Scientist: Which surface does this antibody Fv cover? Its target is methylated-DNA--[protein]-cysteine S-methyltransferase from an Anaerolineae bacterium.

Target sequence: MPDFYGQVYALVRAIPPGQVLNYGAVAAWLGQPRAARAVGYALNRLPPGSDIPWHRVVGKRGSQGKISLRAFQYSVEEQIARLRAEGVVFDAEAQFPLDRYLWQPDPAEVAHLLKTTSEADAAPPSPPTATNHSSDG

Starting Fv: VH: QVQLVQSGAEVKKPGASVKVSCKASGYTSTNAPTHWVRQAPGQGLEWMGYIFLRSGDAEYNQKFKDRVTMTRDTSTSTVYMELSSLRSEDTAVYYCARRLSRASQELYWGQGTLVTVSS VL: DVVMTQSPLSLPVTLGQPASISCRSSQSLLDYAGLTFLHWFQQRPGQSPRRLIYKVSNRVSGVPDRFSGSGSGTDFTLKISRVEAEDVGVYYCSQETPNSVTFGGGTKVEIK

Structure prediction before any mutation:
């Protein structure tokens, strides 16, 4: 079983073009339903030019998907552009109906993804140094 | 478009083995599992297990774990289910089923393979 | 092991009338990201099964809107609002986990 960051990358890599998961849904699929913030941290660790489709992970406001600042090395505009290119239609508030685009994998599929990527998900080194977290949070 | 085409009917004696094939024709780039489900005459559906075509990873119903083996051939997009130590109770139609793609919710079924175990 | 129990086993119905099929699980079904992996299948005489409803209440493409699914926890229902001749067959519920699938025993729907 890969570590949590590796699990995030494995699941996110599998999101089909034109579909999304919200941060909470990623965490829930990984058996950590309260870990939405940690999903954001994992995606923030991706190097520039990563092929992990971080743009397919979005924020949630009620029933709407919205672009979240958690994709930090990329602009909101970049994420919107990538999702539009994949067929996501945004309204005037830069939101979209989440249920229309939400990826719904099968449990066997997710279990398989996590099992088969344990070696391949040697992700970037451990989370940022304690100095980032020493502002304390 | 994907079609699932299964091998033809078989008649076996008790104690023998049977190997049923399920070939996906058309485009098959998906990582979705292929399930095997059987149905004895006049009975309900019984899940036997699944296999992933690309990796070969399989999960089996514990009822059959000691007698079933699932394998695949990626070059022909074919999965196989082999059931050994056949008994008359194994007489059934054997189906394969899978999703078309990771993005779809449709479940496609093969035509079924009748296996008859006669004493 | 999760046991799926359907009722009734046989359901004779007058054409045009509603039909309702119950499926109960021996324990609450696994829930992934708010989704319950309870499905409904139809098997017409002499044919392979087909999935009608996935994840409790979602109709597979091409399934008529007279079919609907509902339920939560351990209790689930498939309804046909007005039965048509083509709806004759056996209906199965199923549940899935990462390493297991179990089916209900089936409900035979027939026109009386």

Colleague: It covers a helix and adjoining loops. With each chain numbered sequentially, the light chain rests on the target's W29 and P107, while the heavy chain meets D106, E109, H112 and K115. All structures and binding outcomes here are computed rather than measured.

Scientist: What happens in a trial of heavy-chain D57Y and R102I with light-chain P98Y?

Colleague: The predicted effect is strongly negative. Heavy-chain 57 trades its hydrogen bond to the target's H112 for one to K115, and I102 still touches P16. Light-chain Y98 adds contact with A111, but Y32 and A33 leave the target's W29. That loss may matter, though no single swap can be blamed.

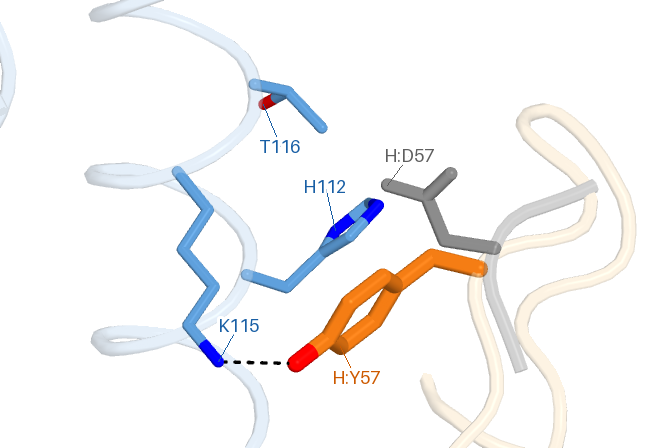
Heavy-chain D57Y near target H112, K115 and T116, with the old side chain gray, the new one orange and target residues blue. These views use one predicted model apiece and draw its polar contacts as dashes; the text counts only contacts that most of the models share.

Scientist: And heavy-chain D57Y with light-chain F37L?

Colleague: The modelled interface deteriorates sharply, with no reliable placement of the antibody. Leucine may cover the target's W29 and P107 less well than phenylalanine, but D57Y, shared with the previous trial, is also suspect.

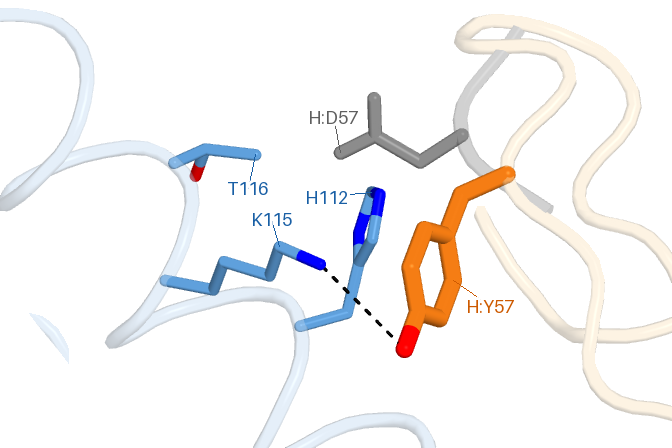
Heavy-chain D57Y near target H112, K115 and T116.

Scientist: What about heavy-chain S55D with light-chain D31Q and F37Y?

Colleague: These are predicted to boost binding, and become the running best. Heavy-chain D55 keeps serine's hydrogen bond to the target's H112 and also packs against it, while neighbouring D57 gives up its bond to H112 and forms a salt bridge with K115. Light-chain Y37 retains its ring contacts and hydrogen-bonds to the target's P105 backbone. Position 31 makes no lasting contact either way. The credit cannot be divided.

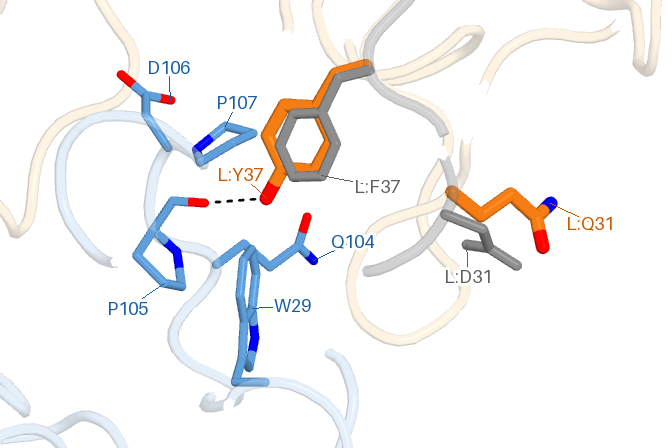
Light-chain F37Y and D31Q with target W29 and Q104 to P107.

Scientist: From there, heavy-chain D57Q and A103T with light-chain Y32W?

Colleague: The predicted effect is negative. Neutral heavy-chain Q57 loses the salt bridge to the target's K115, and T103 loses the backbone hydrogen bond to Q19. Light-chain W32 adds contact with the target's P128, apparently too little compensation.

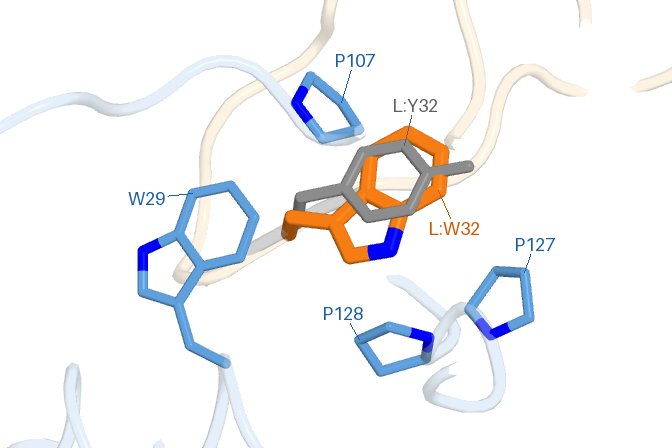
Light-chain Y32W near target W29, P107, P127 and P128, with the old binder laid onto the new pose.

Scientist: What does heavy-chain F52L do alone?

Colleague: It is predicted to diminish binding greatly. This CDR-H2 residue touches the target's H112 before and after, so the contacts explain little. Perhaps a flat aromatic ring fits against histidine better than branched leucine does.

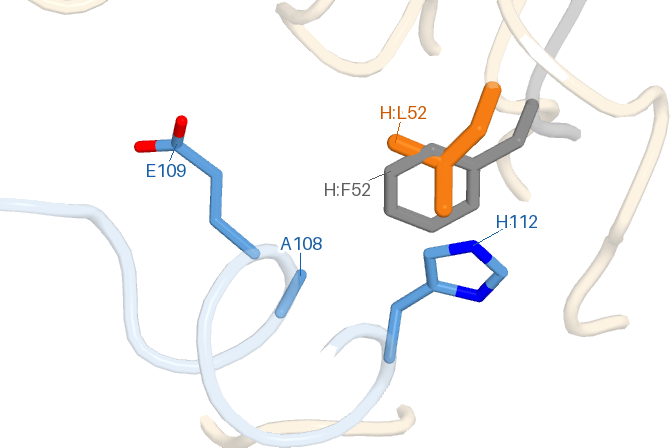
Heavy-chain F52L near target A108, E109 and H112.

Scientist: Heavy-chain R99P with light-chain Y37R?

Colleague: The modelled interface deteriorates severely, leaving the binding position uncertain. Proline cannot replace heavy-chain R99's salt bridges to the target's D106 and E109, and light-chain R37 replaces a ring beside W29 with a charge. Either could be responsible.

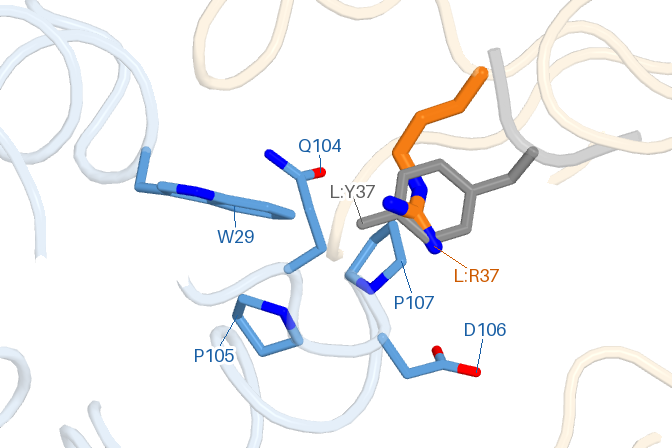
Light-chain Y37R with target W29 and Q104 to P107.

Scientist: And light-chain Y37K with P98N?

Colleague: The predicted effect is very negative, again without a dependable pose. Both original rings lie against the target's P107, a nonpolar surface that probably suits lysine and asparagine poorly.

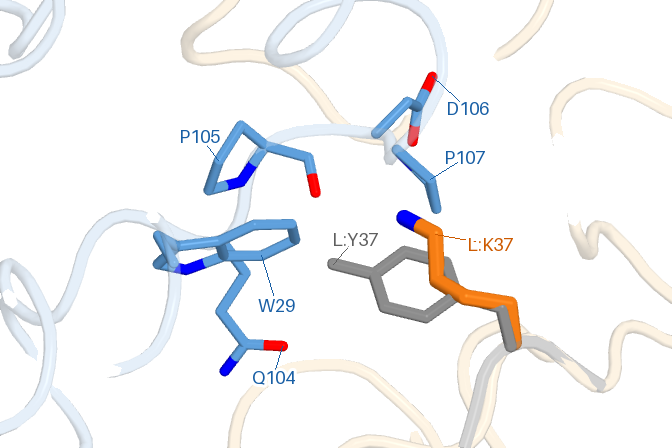
Light-chain Y37K laid onto the earlier pose, with target W29 and Q104 to P107.

Scientist: How about heavy-chain F52Q, R102F and A103S?

Colleague: Together they are predicted to diminish binding substantially. F102 keeps the backbone hydrogen bond to the target's W103 and exchanges A14 for L113, while S103 loses the bond to Q19. Q52 still touches H112, but given F52L, the missing ring is a likely cause.

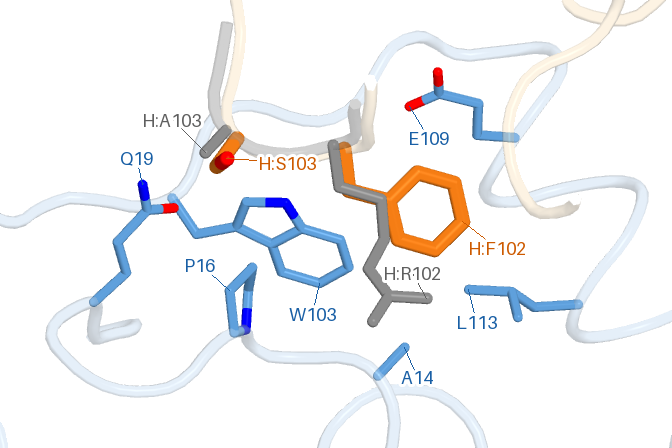
Heavy-chain R102F and A103S near target A14, P16, Q19, W103, E109 and L113, with the old binder laid onto the new pose.

Scientist: What of heavy-chain R102L with light-chain E96Q?

Colleague: The modelled interface improves, making this the running best. Heavy-chain L102 loses the target's A14 but keeps W103 and E109, including the backbone bond to W103, which needs no arginine. Light-chain Q96 still sits against the target's D106 and P107, now without a negative charge beside D106. Relieving that repulsion plausibly helps, although neither swap is isolated.

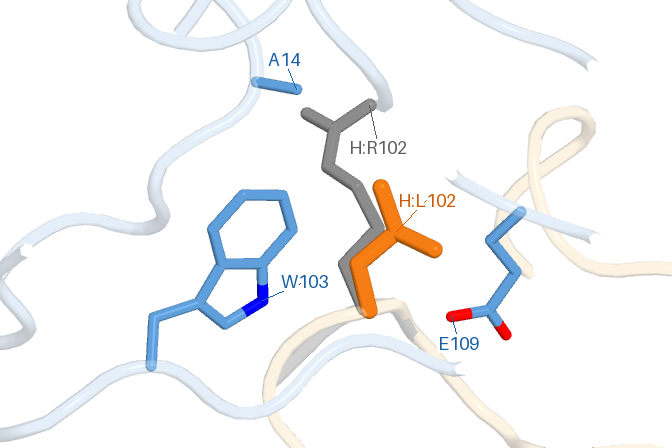
Heavy-chain R102L near target A14, W103 and E109, with the old binder laid onto the new pose.

Scientist: Suppose light-chain Y37F restores the original residue?

Colleague: The predicted effect is neutral, so Y37 stays. Phenylalanine loses the hydrogen bond to the target's P105 but still covers W29 and P107, while light-chain K55 gains a salt bridge to D106. The ring seems to matter more than the hydroxyl.

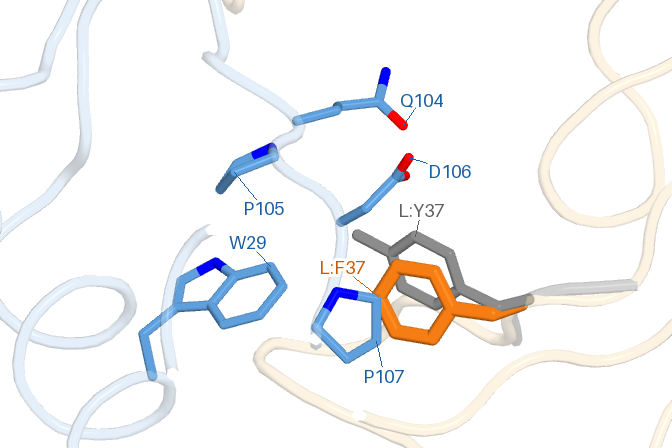
Light-chain Y37F with target W29 and Q104 to P107.

Scientist: And heavy-chain A32V?

Colleague: The predicted effect is positive, and it joins the running best. Alanine and valine both only graze the target's E109, so the contacts do not explain the gain. Valine might steady CDR-H1.

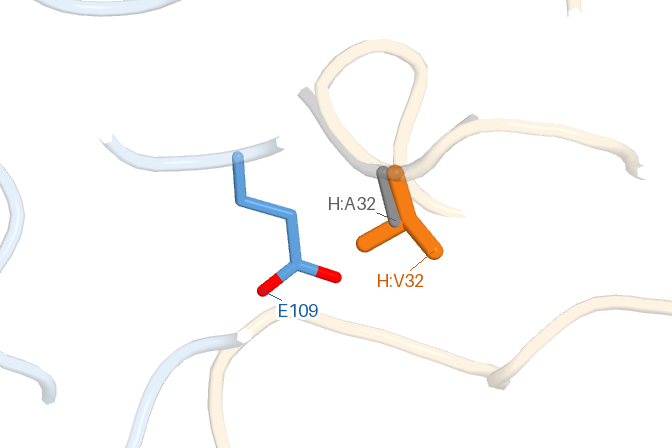
Heavy-chain A32V near target E109.

Scientist: Heavy-chain A103S by itself?

Colleague: The modelled interface holds steady, and alanine stays. Serine preserves the packing on the target's P16 and the backbone bond to Q19, so either small residue appears to fit.

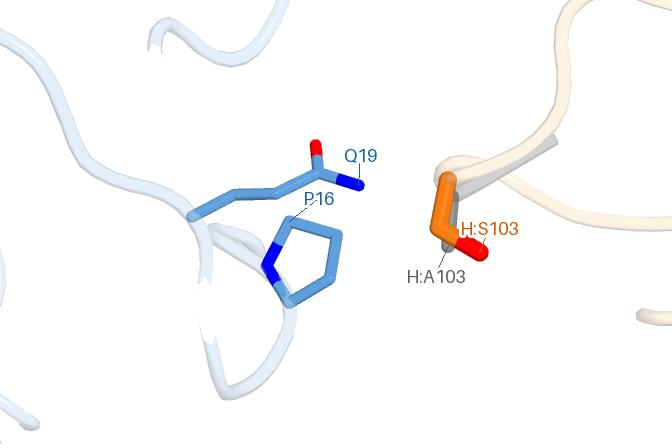
Heavy-chain A103S near target P16 and Q19.

Scientist: What about light-chain Y32I, Q96L and P98D?

Colleague: Predicted binding is about unchanged, and none is kept. I32 holds the target's W29 but loses P107, which light-chain L30 now touches. L96 and D98 keep their predecessors' contacts. Gains and losses may cancel, and this polar residue at 98 suggests Y37K was the greater problem earlier.

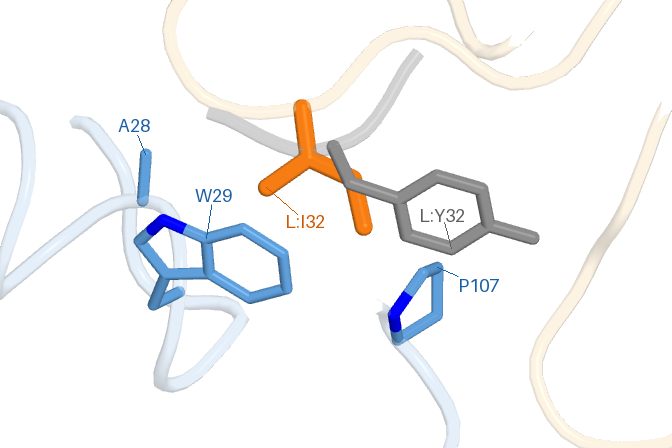
Light-chain Y32I near target A28, W29 and P107.

Scientist: And heavy-chain N31Q, R99V and L102I?

Colleague: The modelled interface deteriorates markedly, and the antibody shifts. V99 loses the salt bridges to the target's D106 and E109, I102 loses the bond to W103, and Q31 loses faint contacts with E109 and H112. Losing R99 is a plausible cause, though unproven.

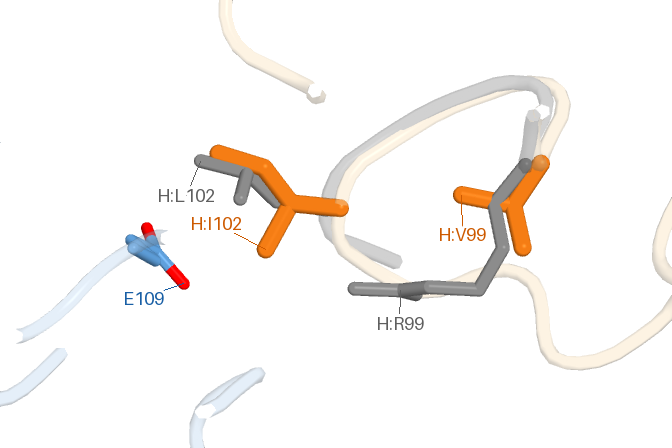
Heavy-chain L102I and R99V near target E109, with the old binder laid onto the new pose.

Scientist: Which design is best overall?

Colleague: The one with heavy-chain A32V, S55D and R102L and light-chain D31Q, F37Y and E96Q. Its predicted binding is far better than the start's, with a confidently modelled interface.

Final Fv: VH: QVQLVQSGAEVKKPGASVKVSCKASGYTSTNVPTHWVRQAPGQGLEWMGYIFLRDGDAEYNQKFKDRVTMTRDTSTSTVYMELSSLRSEDTAVYYCARRLSLASQELYWGQGTLVTVSS VL: DVVMTQSPLSLPVTLGQPASISCRSSQSLLQYAGLTYLHWFQQRPGQSPRRLIYKVSNRVSGVPDRFSGSGSGTDFTLKISRVEAEDVGVYYCSQQTPNSVTFGGGTKVEIK

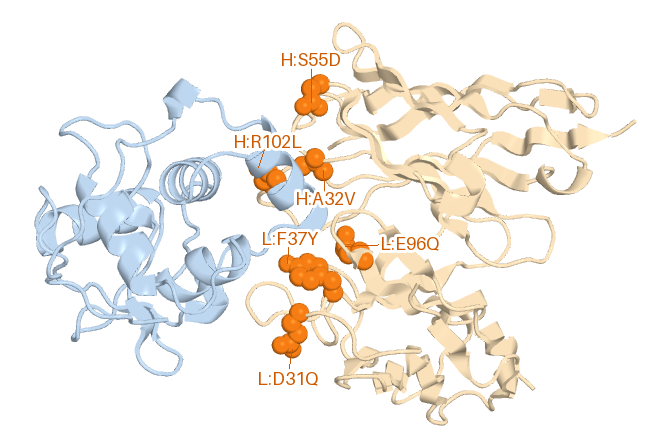
The final complex, target pale blue and binder pale orange, with changed side chains as orange spheres.

Scientist: So what does this target want?

Colleague: The predictions favor aromatic rings at heavy-chain 52, against the target's H112, and light-chain 37, against W29 and P107. They favor matched charges, with heavy-chain R99 facing the target's D106 and E109, and acidic heavy-chain 55, 57 and 59 facing H112 and K115. The best design also has heavy-chain V32, L102 and a small residue at 103, with light-chain 96 uncharged. They disfavor losing either ring, especially to a positive charge at light-chain 37, and, on evidence from combined swaps, replacing heavy-chain D57 or R99.